Interface mutations in a minibinder designed against a Thermaceae HNH endonuclease

Target, an HNH endonuclease from Thermaceae (possibly a single domain): MSWREVLVIHKTLRGIGWESLLVDRGESGYRNEFLPDGRIVYPGEGLRGNQQPTGGNRILLEAYADKRPMRVFAREGPNRWCDLGKYRVEKVQYSWLPPERRYIYRFTLTPELSTDYESKLWL

Starting binder, 63 residues: FRLSKEELREAIELARDKPEDYVMDVAEYLVDNYSIEEIRRILSDFDEEVRERLMRAVEEQRR

Backbone model:
């Protein structure tokens, strides 16, 4: 997918939208962590000081509480995005980040998958 | 999450034809990530229509 195609669906320049997320497998400066089992650890929003439960962080906190699925788009290179499908927020942590000397949110995202997930993407 | 320069410029160009809520989202992103001097420099590469629309929105965000 192109960036323009992603933006039509995501509808915001922020990483955290109402029903979708932007993740980076490239050079954004954010520390998305892709786990071997397919989960994603997504850092919260806020570049300075302790992150607050507002803006995008509130969206993900509410998605966690409401069990609302989030569509995940991954940037894989210049103007190259992949639709990873739907994830749920399974865990929320608010923890100290020693290099930056501040508290951040860490949202653990798990795929909402069946055993035939790949075939459903091609429909 | 941080947009690349190219992604940001494409998003700014789209503001020409988008509703005001889109324009305000772009302005909010700009104010959160750049100083007013940097915003003026970024917008200087765009035509008057786009630049004026976004500068108005940026000023509203800063109030």
């Amino acid at each position: 997918m192109s960036w323009r195609e992603v933006l039509v669906i995501h509808k915001t320049l922020r990483g955290i939208g109402w029903e979708s997320l932007l993740v980076d497998r490239g050079e954004s400066g954010y520390r998305n962590e892709f786990l071997p089992d397919g989960r994603i650890v997504y850092p919260g929003e806020g570049l300075r000081g302790n992150q607050q439960p507002t803006g995008g962080n509130r969206i993900l906190l509410e998605a966690y509480a409401d069990k609302r699925p989030m569509r995940v788009f991954a940037r894989e290179g210049p103007n190259r995005w992949c639709d990873l499908g739907k994830y749920r927020v399974e865990k929320v942590q608010y923890s100290w980040l020693p290099p930056e000397r501040r508290y951040i949110y860490r949202f653990t995202l798990t795929p909402e998958l069946s055993t035939d997930y790949e075939s459903k993407l091609w429909l | 999450f941080r947009l690349s320069k190219e992604e940001l410029r494409e998003a700014i160009e789209l503001a020409r034809d988008k509703p005001e809520d889109y324009v305000m989202d772009v302005a909010e992103y700009l104010v959160d990530n750049y100083s007013i001097e940097e915003i003026r420099r970024i917008l200087s590469d765009f035509d008057e229509e786009v630049r004026e629309r976004l500068m108005r929105a940026v000023e509203e965000q800063r109030r």

The site includes target Trp3, Arg4 and Leu7 in a helix, the loop from Lys11 to Gly15, and strand residues Leu22, Arg75 and Trp81. The binder's N-terminal loop meets the strands, its first helix lies against target Trp3, and its second helix follows the target loop. All structures and changes in binding are computational predictions, with no laboratory measurement. Each variant is built on the current lead, the best design up to that point, and compared with it.

Glu28→Ser changes a residue in the binder's second helix that rests against target Arg14 and forms a salt bridge with it. The variant is predicted to bind the target better and becomes the current lead. Ser28 hydrogen-bonds to the same arginine. Binder Asp32 already offers that arginine a negative charge, so a short, neutral partner may suit it better than a second, more flexible carboxylate.

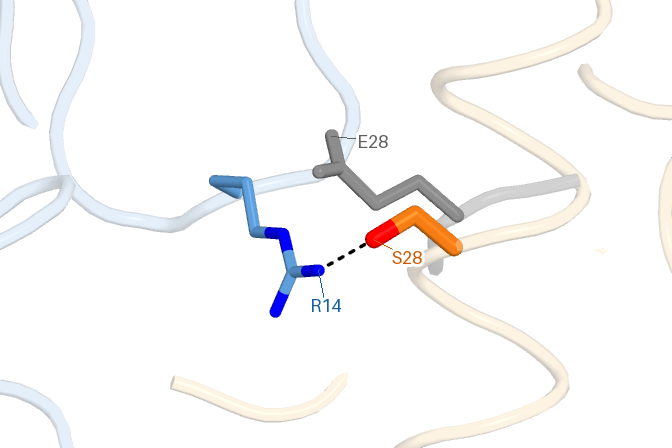
Glu28→Ser beside target Arg14, with the old side chain in gray, the new one in orange and the target in blue. Only one of the repeated predictions is pictured each time, with dashes for its possible hydrogen bonds; the text goes by what most predictions agree on, which may be fewer bonds.

Arg2→Gln/Glu10→Lys alters the binder's N-terminal loop, where the Arg2 backbone hydrogen-bonds to target Arg75, and its first helix, where Glu10 lies against target Trp3. Once the pair is introduced, the modelled interaction weakens, and neither mutation is kept. Gln2 retains the backbone bond, but Lys10 only grazes the tryptophan, the binder shifts, and its Glu7 stops packing against target Trp81. Poorer packing around these tryptophans may explain the loss, though the two mutations cannot be separated.

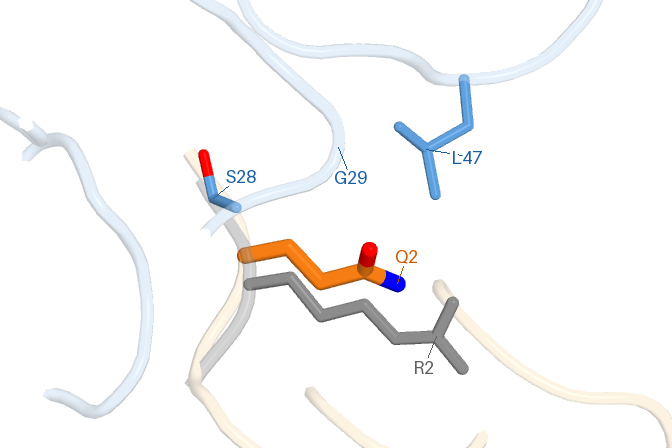
Arg2→Gln with target Ser28, Gly29 and Leu47.

Ala11→Gly removes a methyl group in the binder's first helix that touches target Leu13. The resulting complex is predicted to be about as tight as with the current lead, which is retained. Gly11 makes only glancing contact with target Trp3, Leu7 and Leu13, while binder Leu14 gains packing against target Leu7, perhaps offsetting the missing methyl.

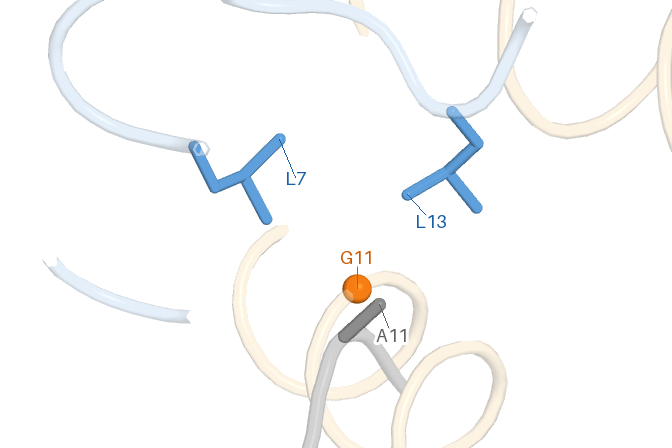
Ala11→Gly with target Leu7 and Leu13.

Phe1→Gln replaces the binder's first residue, whose ring nestles among target Gly15, Leu22, Val23, Asp24, Arg75 and Trp81. This variant is predicted to bind far worse and is discarded. It cannot be placed reliably on the target, so its contacts are unknown. A flexible, polar amide is probably a poor substitute for a broad nonpolar ring in this pocket.

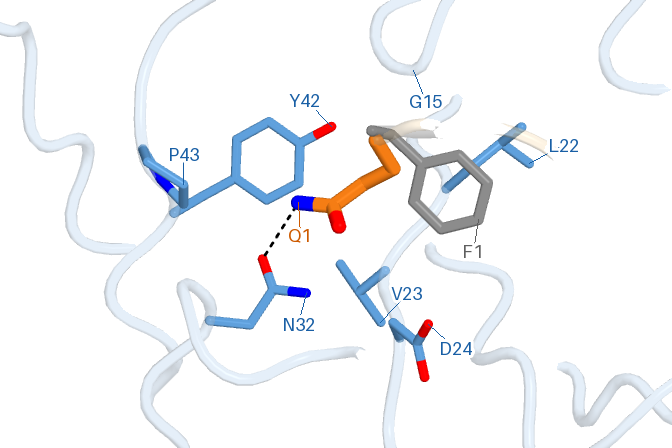
Phe1→Gln with target residues including Gly15, Leu22, Val23 and Asp24.

Glu7→Leu/Asn33→Tyr changes both interface helices. Binder Glu7 packs against target Trp3 and Trp81, hydrogen-bonds to both (to Trp3 through the backbone), and forms a salt bridge with target Arg75, whereas binder Asn33 only brushes target Leu47. With these mutations, the computed interaction weakens sharply, and the current lead stands. No dependable binding arrangement emerges. Leucine cannot form the glutamate's polar side-chain bonds, which is a plausible cause, although Tyr33 may contribute.

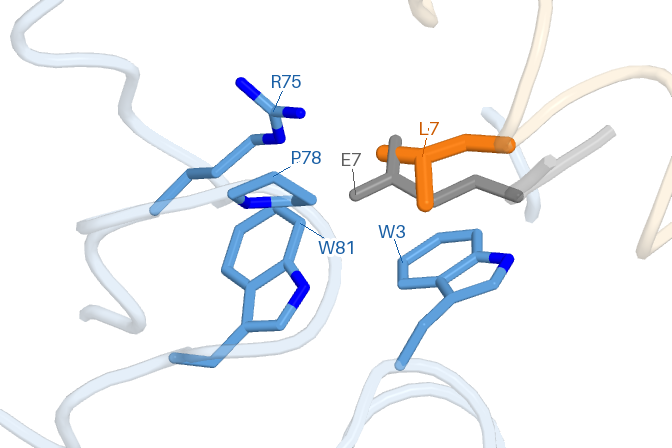
Glu7→Leu with target Trp3, Arg75, Pro78 and Trp81.

Ser4→Ala/Glu7→Leu/Tyr22→Asp combines the same Glu7 mutation with changes at binder Ser4, which lightly touches target Arg75, and binder Tyr22, which skims target Leu7 and Leu13. The complex is expected to be far looser than with the current lead, and the variant is dropped. The binder's placement is again uncertain. Suspicion falls on the shared Glu7→Leu, but neither variant tests it alone.

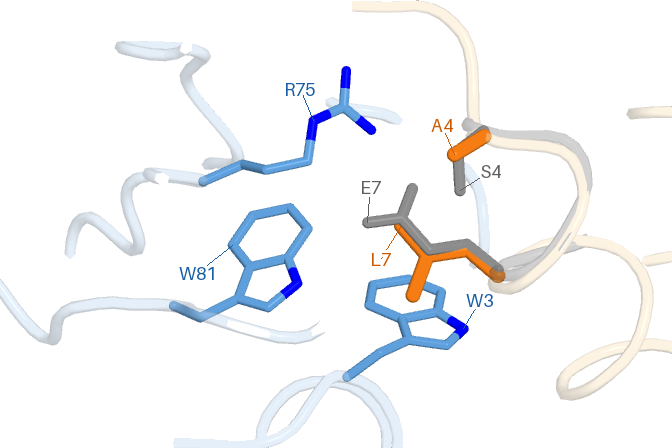
Glu7→Leu and Ser4→Ala, superimposed on the earlier design's pose, with target Trp3, Arg75 and Trp81.

Phe1→Tyr/Asp25→Glu/Tyr29→Ala changes the pocket-filling ring and two residues of the binder's second helix. Asp25 packs against target Thr12 and hydrogen-bonds to it and to the backbone of target Leu13, on which Tyr29 rests. The variant is predicted to bind far worse and is set aside. Tyr1 stays in the pocket and hydrogen-bonds to target Arg75 and Tyr42, but leaves target Gly15 and Val23. Glu25 loses the aspartate's bonds, while Ala29 still touches target Leu13. Binder Arg2 moves its backbone bond from target Arg75 to target Ser28, and binder Glu7 parts from target Trp81. The new contacts apparently fail to repay these scattered losses, and no single mutation can be blamed.

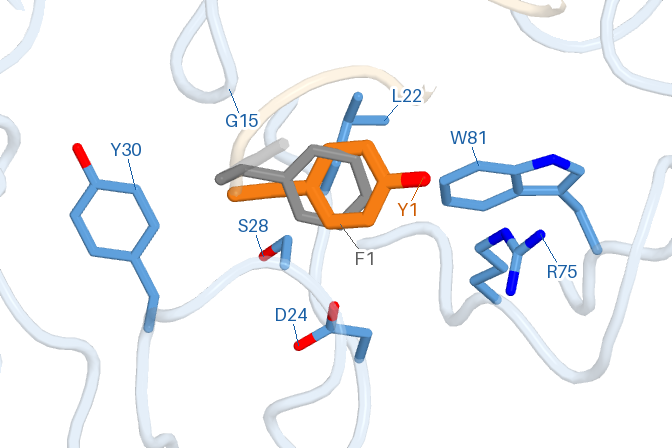
Phe1→Tyr with target residues including Gly15, Leu22, Asp24, Arg75 and Trp81.

Glu7→Tyr changes only the binder glutamate that links target Trp3, Arg75 and Trp81. Once it is introduced, the modelled interaction weakens greatly, so Glu7 stays. The variant has no reliably defined position on the target. Tyrosine is bulky and, like leucine, uncharged, which suggests that this spot needs a carboxylate to pair with the arginine, despite the aromatic surroundings.

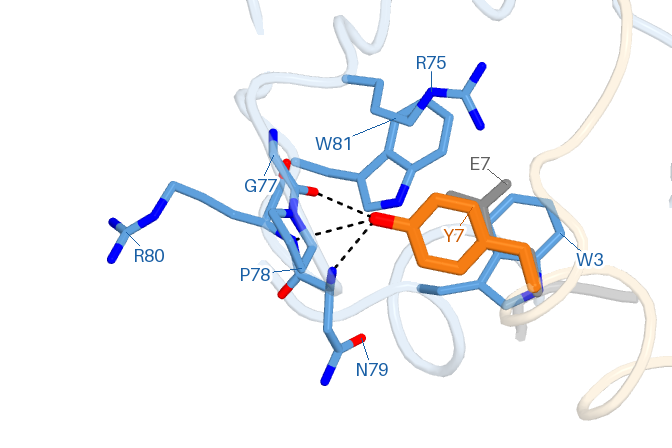
Glu7→Tyr with target residues including Trp3, Arg75, Pro78 and Trp81.

Leu3→Pro/Tyr22→Phe replaces a binder loop residue packed against target Trp3 and Leu13, and removes the hydroxyl from the ring that skims target Leu7 and Leu13. The complex is predicted to be tighter, and this variant becomes the current lead. Pro3 makes little contact, but Phe22 settles against target Leu7 and Lys11. Binder Phe1 trades target Val23 for Trp3, binder Arg2 adds a backbone bond to target Ser28, and binder Leu14 reaches target Arg4, although binder Glu7 loses its packing against target Trp81. Proline may stiffen the loop while phenylalanine better suits the nonpolar parts of its neighbors, but their shares are unresolved.

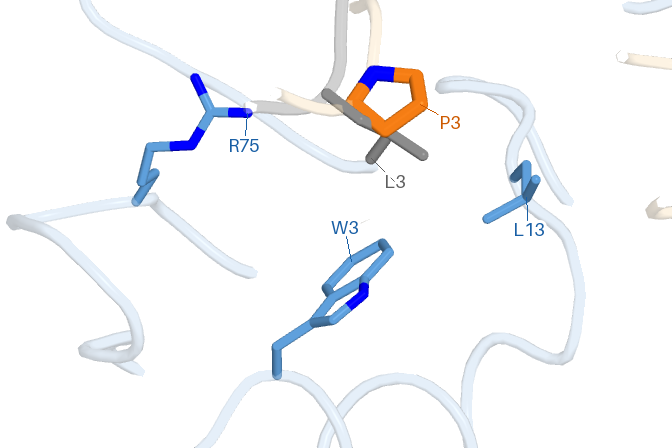
Leu3→Pro with target Trp3, Leu13 and Arg75.

Ala11→Gly/Ala15→Ser/Asp25→Asn involves binder Ala11, which touches target Leu13, binder Ala15, which has no consistent target contact, and binder Asp25, which bonds to target Thr12 and the Leu13 backbone. The variant is predicted to bind better, and all three mutations pass into the current lead. Asn25 hydrogen-bonds to the backbone of target Lys11 and still rests on Thr12. Gly11 makes only faint contact, Ser15 has no steady partner, and binder Leu14 again meets target Leu7. Since Ala11→Gly alone was neutral in an earlier lead, the amide of Asn25, which can donate a hydrogen bond, is a plausible but unproven source of the gain.

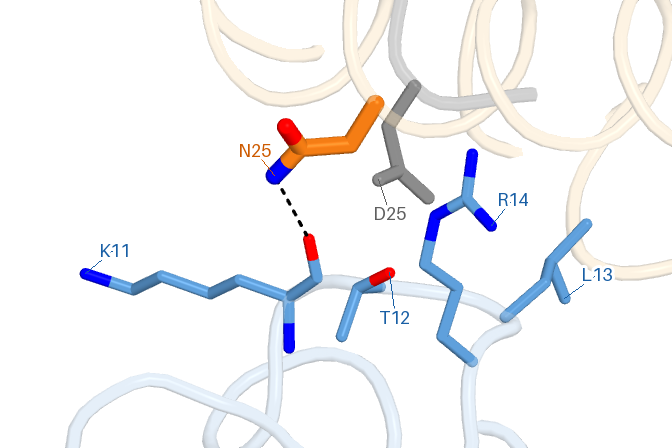
Asp25→Asn with target Lys11, Thr12, Leu13 and Arg14.

Asp21→Ser/Glu60→Arg replaces acidic residues in the binder's second and fourth helices, neither in regular contact with the target. With both introduced, the computed interaction persists essentially unaltered, and they are not adopted. The new residues form no lasting contacts either, suggesting that charge at these positions matters little.

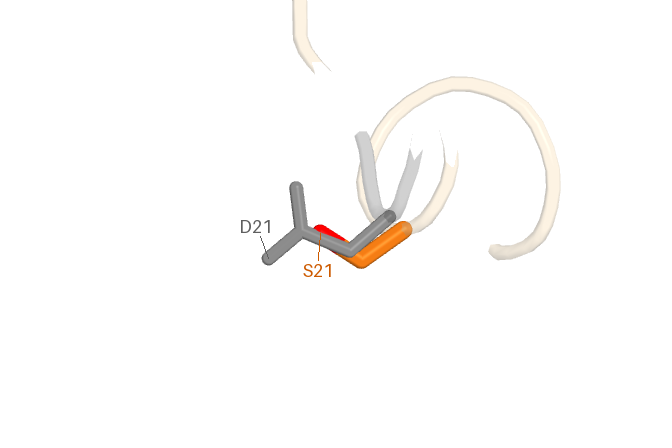
Asp21→Ser, with no target residue near enough to draw.

Glu20→Gln/Met24→Glu/Arg53→Lys changes other residues of those two helices that lack a stable partner on the target. The modelled complex is likely no different in strength from that of the current lead, which remains. The replacements also stay out of the interface, and added packing between binder Tyr29 and target Arg14 brings no evident benefit.

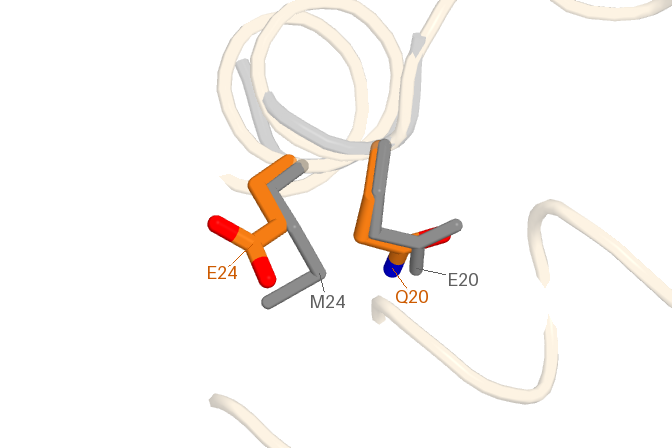
Glu20→Gln and Met24→Glu, with no target residue in drawing range.

Val50→Ile enlarges a residue in the binder's fourth helix that does not engage the target. The variant is predicted to bind about as well and is not carried forward. Ile50 is likewise unengaged, and the binder probably accommodates the extra carbon without disturbing its binding face.

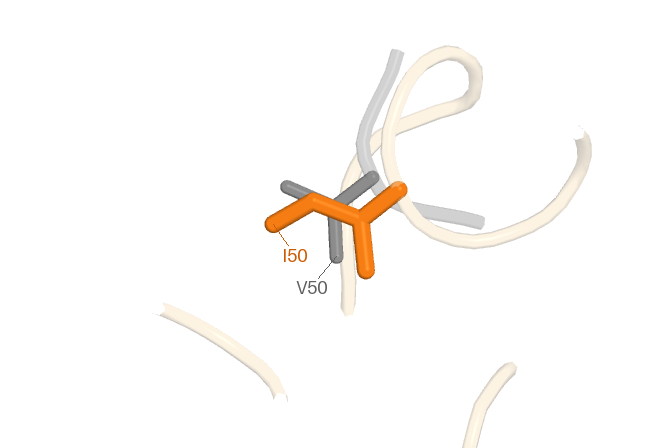
Val50→Ile, with no target residue close enough to show.

Arg62→Met removes a charge near the binder's C-terminus, where there is no sustained target contact. Once it is introduced, the predicted interaction stays much the same, as does the choice of lead. Met62 finds no partner on the target, and a new contact between binder Arg2 and target Tyr30 appears to add little.

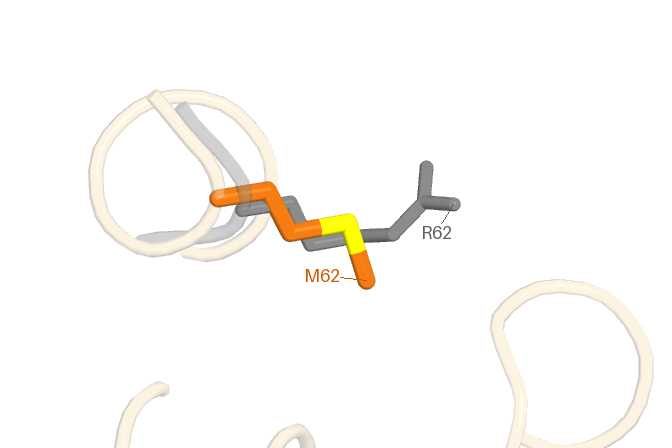
Arg62→Met, with no target residue near enough to appear.

Phe22→Leu exchanges the binder ring that now lies against target Lys11 for a branched aliphatic side chain. The complex is expected to be looser than with the current lead, so Phe22 is kept. Binder Leu22 packs against target Leu7 and Lys11, and binder Asp21 gains a salt bridge to that lysine. These contacts do not explain the loss.

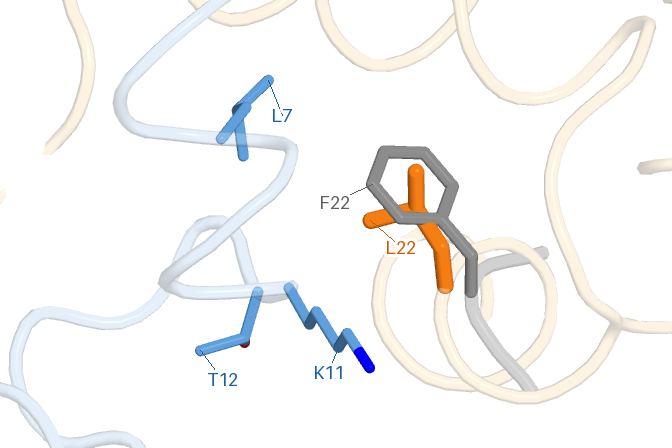
Phe22→Leu with target Leu7, Lys11 and Thr12.

Phe22→Gln puts a polar side chain in place of the same ring beside target Lys11. The variant is predicted to bind about as well and does not displace the current lead. Gln22 still lies along the lysine, binder Leu14 loses target Leu7, and binder Arg2 and Tyr29 gain target Tyr30 and Arg14, respectively. Because glutamine is tolerated where leucine is not, shape may matter more here than hydrophobicity.

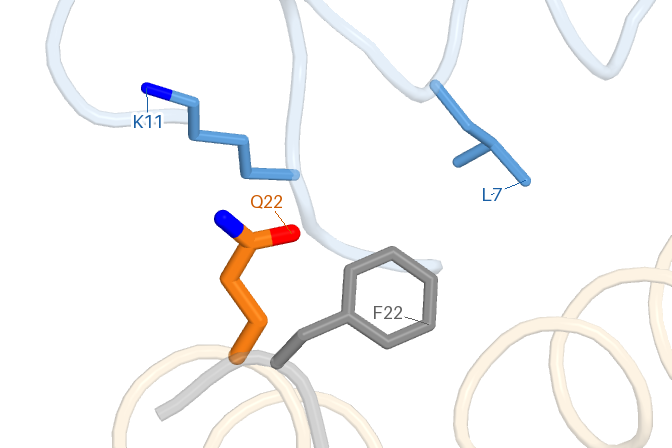
Phe22→Gln with target Leu7 and Lys11.

The best design overall carries Leu3→Pro/Ala11→Gly/Ala15→Ser/Tyr22→Phe/Asp25→Asn/Glu28→Ser. It is predicted to bind far better than the starting binder, and its interface is modelled with confidence.

Final binder: FRPSKEELREGIELSRDKPEDFVMNVASYLVDNYSIEEIRRILSDFDEEVRERLMRAVEEQRR

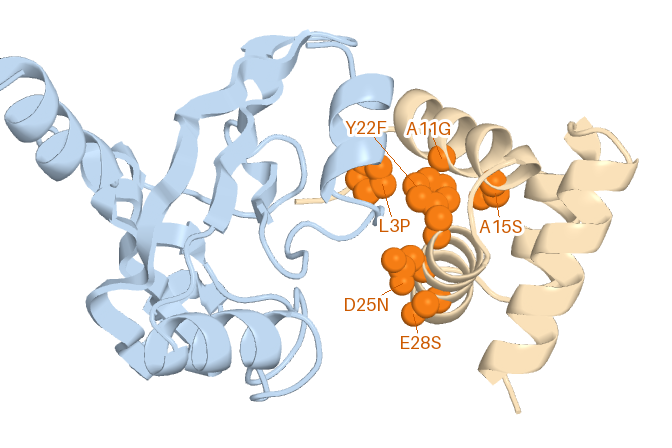
The final complex, with the target in pale blue, the binder in pale orange and side chains that differ from the start as orange spheres.

The predictions favor a binder anchored by Phe1, whose nonpolar ring sits among target Trp3, Gly15, Leu22, Asp24, Arg75 and Trp81, and by Glu7, which pairs with target Arg75 beside Trp3. The backbone of binder residue 2 bonds to target Ser28 and Arg75, while binder Glu10 and Leu14 cover the target helix. Along the target loop, the favored arrangement has short, neutral hydrogen-bonding residues at binder positions 25 and 28, an acid at 32 for target Arg14, and binder Val26 and Tyr29 packed against target Leu13. Binder position 22 accepts phenylalanine or glutamine against target Lys11.

The predictions disfavor glutamine at binder position 1, tyrosine at 7 and, less severely, leucine at 22. They also disfavor both combinations containing Glu7→Leu, as well as Phe1→Tyr/Asp25→Glu/Tyr29→Ala and Arg2→Gln/Glu10→Lys. Variants that change only positions outside the interface bring no predicted gain. The favored designs keep Phe1 and Glu7 intact and refine the residues around them and along the target's Lys11 to Arg14 loop.